# Substitutions in an antibody Fv against a cation efflux system protein

The target is a cation efflux system protein from Enterobacteriaceae: MCRLALPGFIDKVYPLTVGDKVQKGTPLLDLTIPDWVEAQSEYLLLRETGGTATQTEGILERLRLAGMPEADIRRLIATQKIQTRFTLKAPNWMA

The starting Fv, with heavy (HC) and light (LC) chains each numbered sequentially: VH: QVQLQQWGAGLLKPSETLSLTCAVYGGPIHNYAWSWIRQPPGKGLEWIGEIVTSSIKNYNPSLKSRVTISVDTSKNQFSLKLSSVTAADTAVYYCARITDNGNSLNFTNWGQGTLVTVSS VL: DVVMTQSPLSLPVTPGEPASISCRSSQSALDDDGKNLLDWYLQKPGQSPQLLIYLASNRASGVPDRFSGSGSGTDFTLKISRVEAEDVGVYYCMQLLDDRYTFGQGTKVEIK

Computed backbone of the complex, before any changes:
Amino acid sequence: MCRLALPGFIDKVYPLTVGDKVQKGTPLLDLTIPDWVEAQSEYLLLRETGGTATQTEGILERLRLAGMPEADIRRLIATQKIQTRFTLKAPNWMA
Amino acid sequence: QVQLQQWGAGLLKPSETLSLTCAVYGGPIHNYAWSWIRQPPGKGLEWIGEIVTSSIKNYNPSLKSRVTISVDTSKNQFSLKLSSVTAADTAVYYCARITDNGNSLNFTNWGQGTLVTVSS
Amino acid sequence: DVVMTQSPLSLPVTPGEPASISCRSSQSALDDDGKNLLDWYLQKPGQSPQLLIYLASNRASGVPDRFSGSGSGTDFTLKISRVEAEDVGVYYCMQLLDDRYTFGQGTKVEIK
């Protein structure tokens, strides 16, 4: 069970049947984490209004340390789109 | 228009550390992702790695133990270090910017390339 | 590991004629949204690579419409409807999978 660093909601639990093989990347859970959404909005506003590297990376580092996946932080930076729902997927060790 | 200019030592001996710098013009370096790609003479392109923030980096697994990519936001520059070089590391090295096109991530701006030769 | 295989590796062409380059991946390029994370790049002689096609079929800004991309999953094709002298160079497919970029070995297009 993945431990959340901040309060969140489980929106969906993906069904697995007895005997199914769990491959890397198999969806396990969909989550909503309001504090992550709020921090992303803060980051984008600061970025848009000319925030310094220290200010913007500080928010991103807070998200990383709170457990937001680095791939989603990469997508936030590259696309400038807020990620509002996270699908927790099976890691290698469950395959 | 974002432009990349790169430099570094072009001739190394085996076991030395390759060190290249890429300067970013026409936009800030923070809030973007940056990459290094190399091309051995007469051969194809190989992705080396990327830096997204000072704490978020992704490296090609084949090179990961020898690669460090760093950013210096005060100079608007990012850099590549590749330790313990051999003749197999002889290549033209490119820096590149990673941007979004329809949720794909692409190398849209490239530096001019730097030939690094490792003597045999 | 992803292996990208291009065919042919060398493609001599006559100006005005069509050209076709194949790219095959050992793993599907489809993402969770059903988009193919497959690019094509051109490296003209003495130049840095440039993006031609993204998401398998979309032309990058400024790319002439004689270039087209198609395919899905593991099999992709780049076509040039009428080759021009300026189209010479090495063409690379590239796949983004699991935050890793893998290039094909390249196809050298040259005037015969």

Every structure and binding effect here is a computer prediction, not a measurement.

## HC Asp100 to Leu

HC Asp100, in CDR-H3, rests against the target's Thr79 (residues without HC or LC always belong to the target). Replacing it with Leu is predicted to weaken binding sharply, and the mutant has no reliable pose. A bulkier, hydrophobic side chain may fit poorly here. The starting design remains the reference, the best so far.

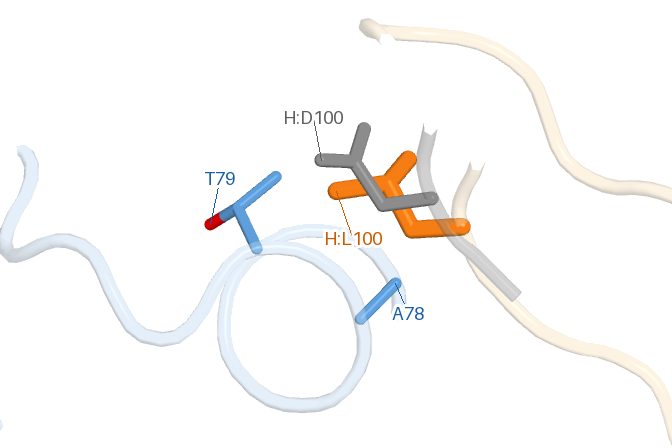
HC Asp100 to Leu near Ala78 and Thr79, with the old side chain gray, the new one orange and target residues blue. Only one of the repeated predictions is pictured each time, with dashes for its possible hydrogen bonds; some don't hold up in repeat predictions, and the text doesn't count them.

## HC Tyr32 to Glu, Asn58 to His and Asp100 to Ser

HC Tyr32 grazes Arg47 and Ile77, HC Asn58 brushes Arg74, and HC Asp100 lies against Thr79. With all three replaced, predicted binding is stronger, making this the new reference.

HC His58 hydrogen-bonds to Glu70, HC Ser100 sits against Ala78, and HC Glu32 only skims Ile77. The new bond and the smaller residue plausibly help, although HC Asn31 loses its bonds to Tyr43 and Thr56.

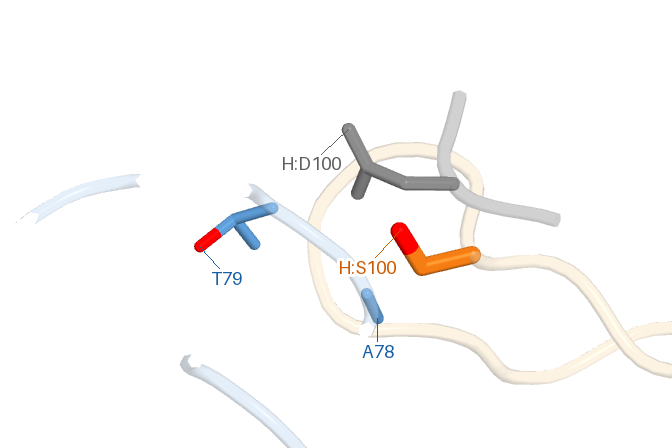
HC Asp100 to Ser beside Ala78 and Thr79.

## HC Asn103 to Asp; LC Asp99 to Asn and Tyr101 to Phe

HC Asn103 now lightly touches Arg75. In CDR-L3, LC Asp99 has no lasting contact, while LC Tyr101 hydrogen-bonds to Arg74. The three substitutions are predicted to boost binding and are carried forward.

HC Asp103 forms a salt bridge with Lys81, and LC Asn99 bonds to Arg74 in place of the hydroxyl that LC Phe101 lacks. HC Asn31 also recovers its two bonds. The charge pairing is an attractive explanation, but credit belongs to the set.

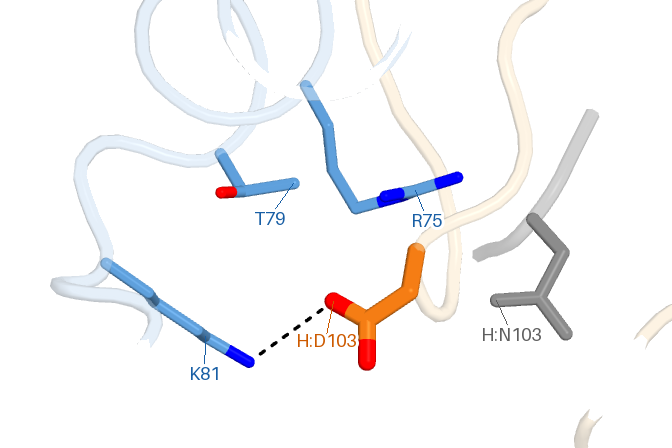
HC Asn103 to Asp with Arg75, Thr79 and Lys81.

## HC Ser54 to Gln; LC Asp33 to Glu and Asn99 to His

HC Ser54 hydrogen-bonds to Glu57, LC Asp33 pairs with Arg85, and LC Asn99 bonds to Arg74. This mutant is predicted to weaken binding, so the reference stands.

All three polar links disappear: HC Gln54 merely leans on Glu57, LC Glu33 finds no stable partner, and LC His99 lies against Ala71. The larger side chains probably miss the original bonding geometry, and contacts gained elsewhere seem not to compensate.

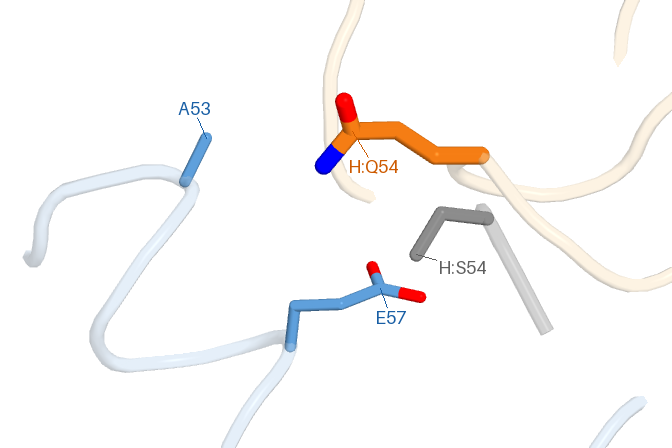
HC Ser54 to Gln near Ala53 and Glu57.

## HC Ile56 to Thr and Leu105 to Arg; LC Leu96 to Pro

HC Ile56, in CDR-H2, nestles against Arg64, Glu70 and Ile73. HC Leu105 lies along Arg74, which LC Leu96 just reaches. Predicted binding is far weaker, with no trustworthy pose, and the mutant is dropped. Lost hydrophobic packing, a positive charge near Arg74 and a backbone constrained by proline could each contribute.

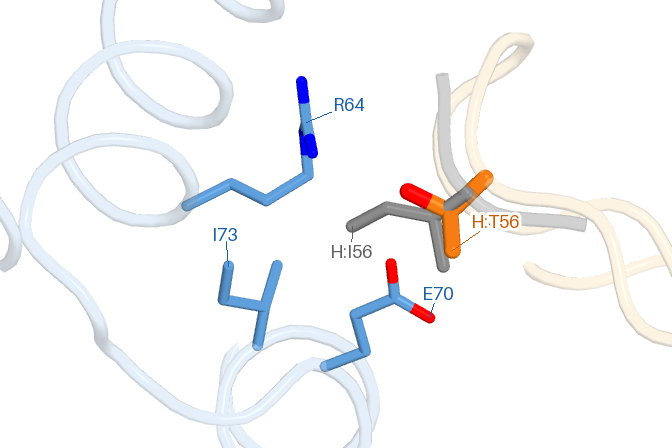
HC Ile56 to Thr, overlaid on the reference pose, with Arg64, Glu70 and Ile73.

## HC Glu50 to Arg

HC Glu50 lies against Arg74 and forms a salt bridge with it. Arg here is predicted to diminish binding greatly, and no dependable pose emerges. Reversing the charge presumably turns attraction into repulsion. The reference keeps Glu.

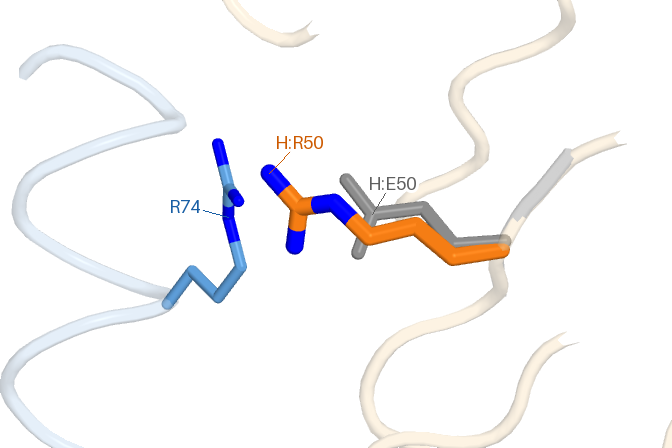
HC Glu50 to Arg next to Arg74, overlaid on the reference pose.

## HC Thr53, Ser54 and Ile56 to Tyr

HC Thr53 skims Glu57, Leu60 and Ile77, HC Ser54 bonds to Glu57, and HC Ile56 contacts Arg64, Glu70 and Ile73. Three tyrosines are predicted to weaken binding severely and are not kept. The pose is uncertain, but so many rings probably crowd a loop that sits close to the target's helices.

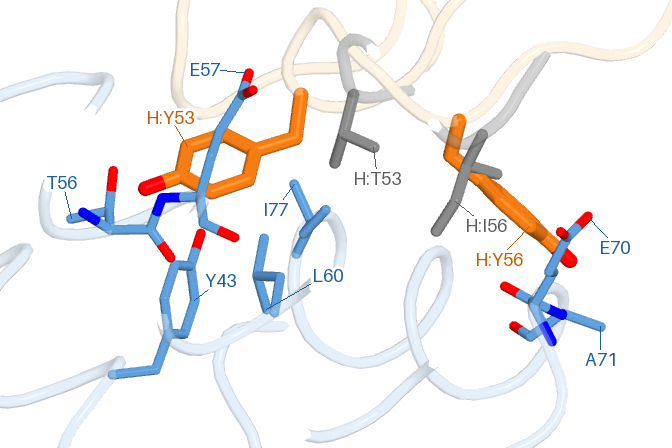
HC Thr53 to Tyr and HC Ile56 to Tyr on the reference pose, with residues including Glu57, Leu60, Glu70 and Ile77.

## HC Glu50 to Tyr

This time HC Glu50, the salt-bridge partner of Arg74, becomes a neutral aromatic. Predicted binding is much weaker, again without a reliable pose, and the reference holds. Since Tyr adds no positive charge, repulsion cannot explain both results here. Losing the carboxylate, or adding bulk, could.

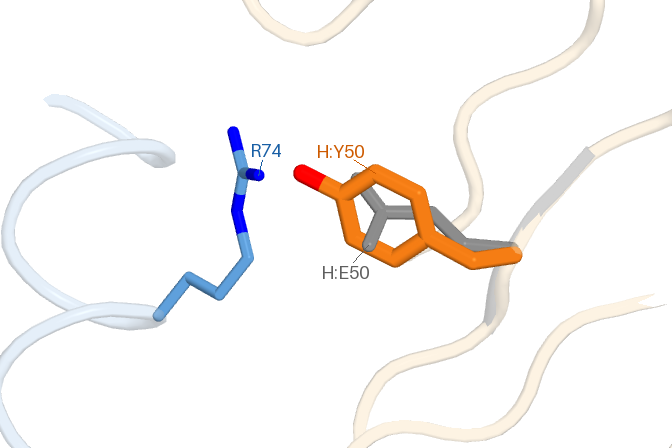
HC Glu50 to Tyr next to Arg74, overlaid on the reference pose.

## HC Ile56 to Leu and Leu105 to Arg; LC Leu96 to Val

HC Ile56 covers Arg64, Glu70 and Ile73, while HC Leu105 and, marginally, LC Leu96 touch Arg74. The combination is predicted to diminish binding greatly and is set aside.

HC Leu56 shifts to Ile77, HC Arg105 reaches Thr79 and bonds to the Ala78 backbone, and LC Val96 loses contact. HC Ser54 also releases Glu57, suggesting a displaced CDR-H2. Both mutants with HC Arg105 also alter the other two positions, so the cause stays open.

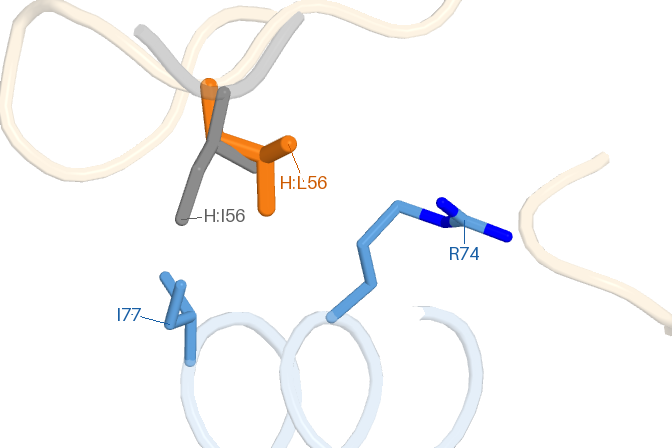
HC Ile56 to Leu with Arg74 and Ile77, the earlier binder overlaid on the mutant's pose.

## HC His30 to Tyr and Asn31 to Val; LC Asn99 to Pro

In CDR-H1, HC His30 touches Ala53 and bonds to the Gly51 backbone. HC Asn31 hydrogen-bonds to Tyr43 and Thr56 and, through its backbone, to Arg47. LC Asn99 bonds to Arg74. With these replaced, predicted binding is weaker, and the reference is unchanged.

HC Tyr30 keeps its bond and packs more widely, and LC Pro99 holds Arg74 through its backbone. But HC Val31 has no polar side chain for Tyr43 and Thr56, and HC His58 releases Glu70. These losses may outweigh the new contacts.

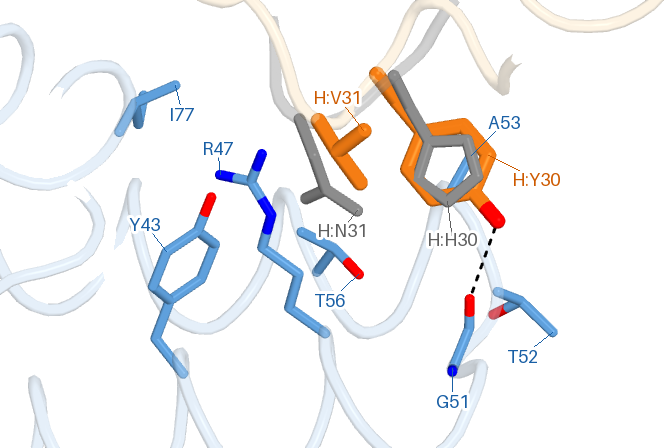
HC His30 to Tyr and HC Asn31 to Val, with residues including Tyr43, Arg47, Gly51, Ala53 and Thr56.

## HC Asn31 to Arg, Thr53 to Glu and Leu105 to Trp

HC Asn31 links Tyr43, Arg47 and Thr56, HC Thr53 lies near Glu57, Leu60 and Ile77, and HC Leu105 meets Arg74. This trio is predicted to weaken binding drastically, yields no credible pose and is discarded. Every side chain grows, and two may meet like charges: HC Arg31 near Arg47, and HC Glu53 near Glu57.

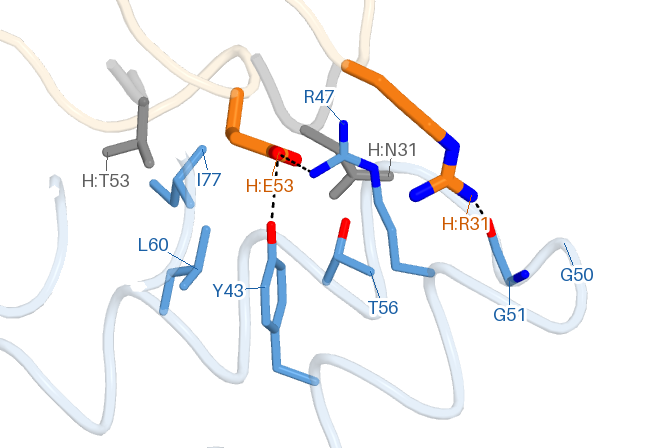
HC Asn31 to Arg and HC Thr53 to Glu, with residues including Tyr43, Arg47, Thr56 and Leu60.

## HC Ala33 to Leu

HC Ala33, in CDR-H1, makes no consistent contact with the target. Leu is predicted to strengthen binding, and the mutant becomes the reference.

HC Leu33 packs against Arg74, Ile77 and Ala78, apparently filling space that a methyl group leaves empty. Those two nonpolar residues and the arginine's carbon chain suit a hydrophobic partner. HC Thr53 also settles onto Leu60 and LC Leu96 onto Arg74, though LC Asp33 loses Arg85.

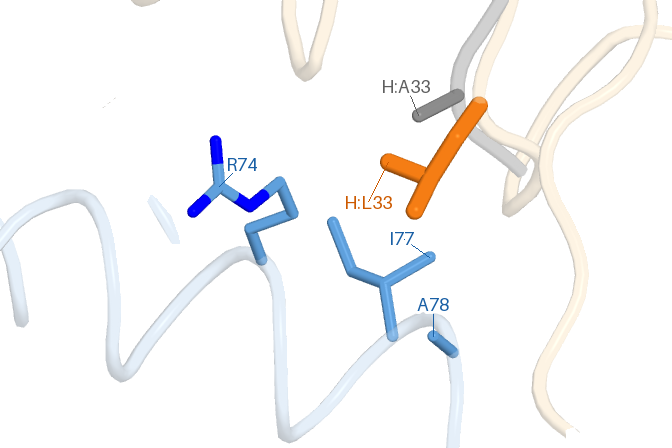
HC Ala33 to Leu with Arg74, Ile77 and Ala78.

## HC Thr53 to Val; LC Asp32 to Lys and Asn99 to His

HC Thr53 rests on Leu60, LC Asp32 forms a salt bridge with Lys89, and LC Asn99 bonds to Arg74. Changing all three is predicted to diminish binding, so none is kept.

HC Val53 only grazes the target, LC Lys32 has no partner, and LC His99 again trades Arg74 for Ala71. The lost salt bridge and hydrogen bond are likely contributors.

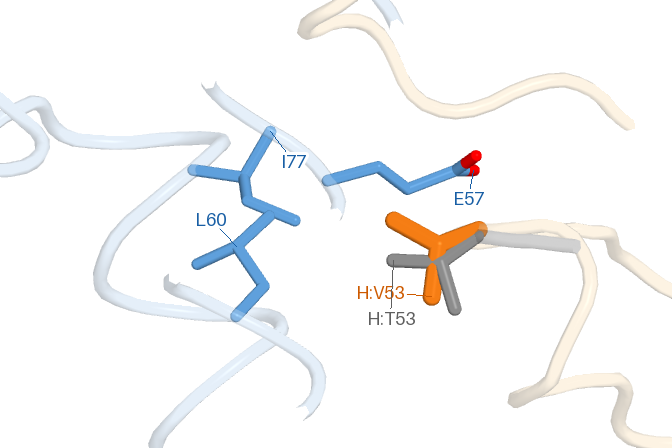
HC Thr53 to Val near Glu57, Leu60 and Ile77.

## HC Val52 to Thr

HC Val52 sits against Arg74, and Thr swaps one of its methyls for a hydroxyl. Predicted binding is weaker, so Val stays.

HC Thr52 contacts Ile77 instead, while HC Thr53 loses Leu60 and HC Asp103 loses packing with Thr79 and Lys81. The shapes are nearly identical, which suggests this position prefers a nonpolar surface.

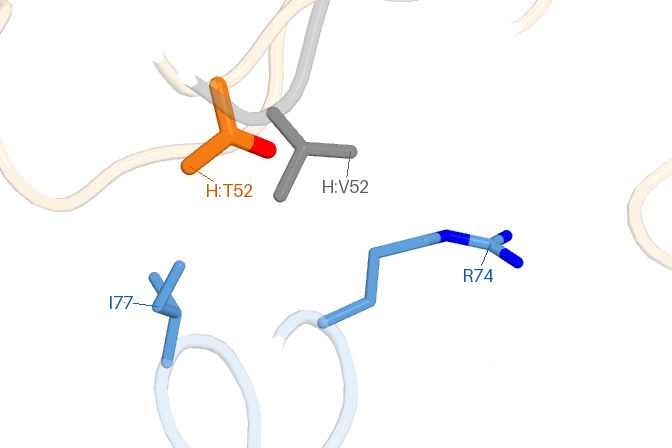
HC Val52 to Thr with Arg74 and Ile77.

## HC Val52 to Lys and Ile56 to Ala; LC Leu96 to Trp

HC Val52 and LC Leu96 both touch Arg74, and HC Ile56 spans Arg64, Glu70 and Ile73. The mutant is predicted to weaken binding greatly, cannot be placed with confidence and is not adopted. Lys and Trp may bring unwelcome charge and bulk to Arg74, while Ala probably leaves a gap.

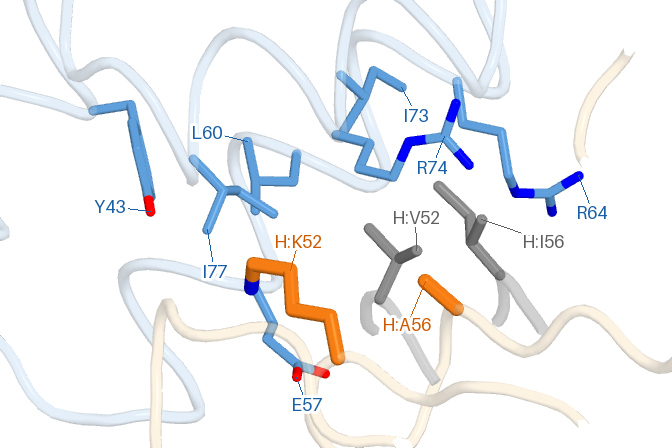
HC Val52 to Lys and HC Ile56 to Ala on the reference pose, with residues including Arg64, Ile73, Arg74 and Ile77.

## HC Glu50 to Arg and Ser54 to Ile; LC Asp32 to Glu

HC Glu50 pairs with Arg74, HC Ser54 bonds to Glu57 through both side chain and backbone, and LC Asp32 pairs with Lys89. Predicted binding is far weaker, with no reliable pose, and the reference stands. HC Arg50 had a similar effect alone, so little can be inferred about its companions.

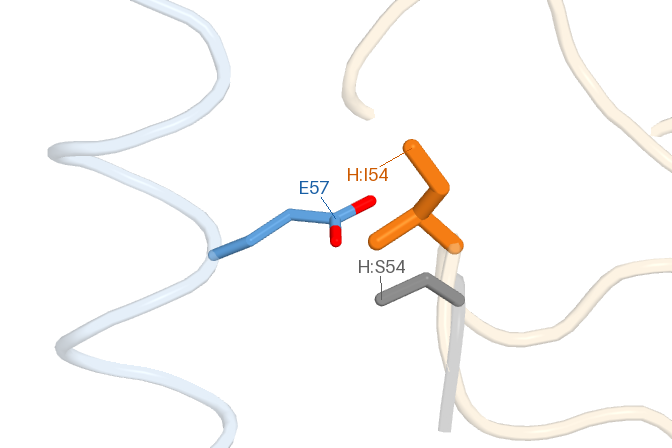
HC Ser54 to Ile beside Glu57, overlaid on the reference pose.

## HC Leu105 to Ala

HC Leu105, in CDR-H3, lies along Arg74. Trimming it to Ala leaves predicted binding essentially unchanged, and the reference retains Leu.

HC Ala105 scarcely reaches Arg74, and HC Glu50 and LC Leu96 lose packing there too. These contacts apparently contribute little, a reminder that touching the target need not make a residue important.

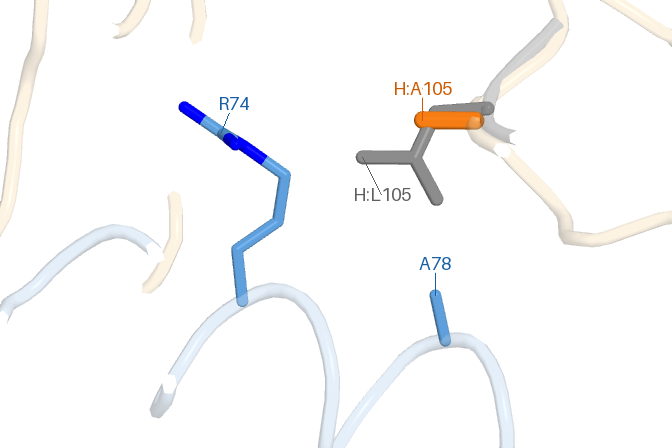
HC Leu105 to Ala near Arg74 and Ala78.

## What this target wants from a binder

The best design is the HC Ala33 to Leu mutant, which also carries HC Glu32, His58, Ser100 and Asp103, and LC Asn99 and Phe101. It has a confidently modelled interface and much stronger predicted binding than the start.

Its sequence: VH: QVQLQQWGAGLLKPSETLSLTCAVYGGPIHNELWSWIRQPPGKGLEWIGEIVTSSIKHYNPSLKSRVTISVDTSKNQFSLKLSSVTAADTAVYYCARITSNGDSLNFTNWGQGTLVTVSS VL: DVVMTQSPLSLPVTPGEPASISCRSSQSALDDDGKNLLDWYLQKPGQSPQLLIYLASNRASGVPDRFSGSGSGTDFTLKISRVEAEDVGVYYCMQLLDNRFTFGQGTKVEIK

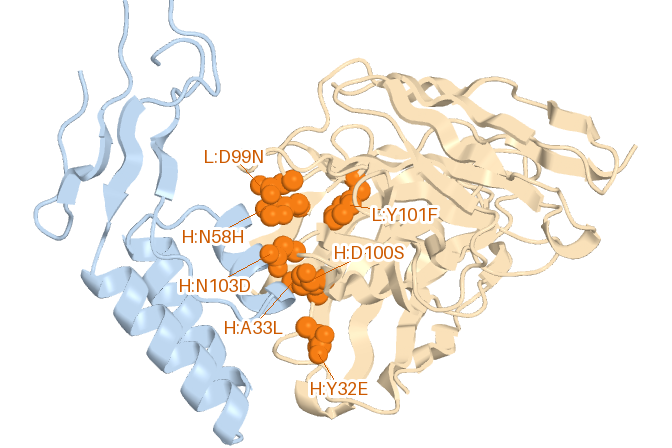
The final complex, with the target pale blue, the binder pale orange and side chains that differ from the start as orange spheres.

The predictions favor building around the helix that carries Arg74. Single substitutions give the clearest evidence: an acid at HC 50 to pair with that arginine, nonpolar Val at HC 52 beside it, and Leu at HC 33 to cover it along with Ile77 and Ala78. HC 100 appears to suit a small polar residue, while HC 105 tolerates Ala.

Evidence from combined substitutions is less direct. It favors Ile at HC 56 and well-fitted hydrogen bonders: HC Asn31 for Tyr43 and Thr56, HC Ser54 for Glu57, HC His58 for Glu70 and LC Asn99 for Arg74. Acids at HC 103 and LC 32 complement Lys81 and Lys89.

The predictions disfavor positive charge near Arg74, bulky residues in CDR-H2, Leu at HC 100, and trading established polar bonds for packing alone.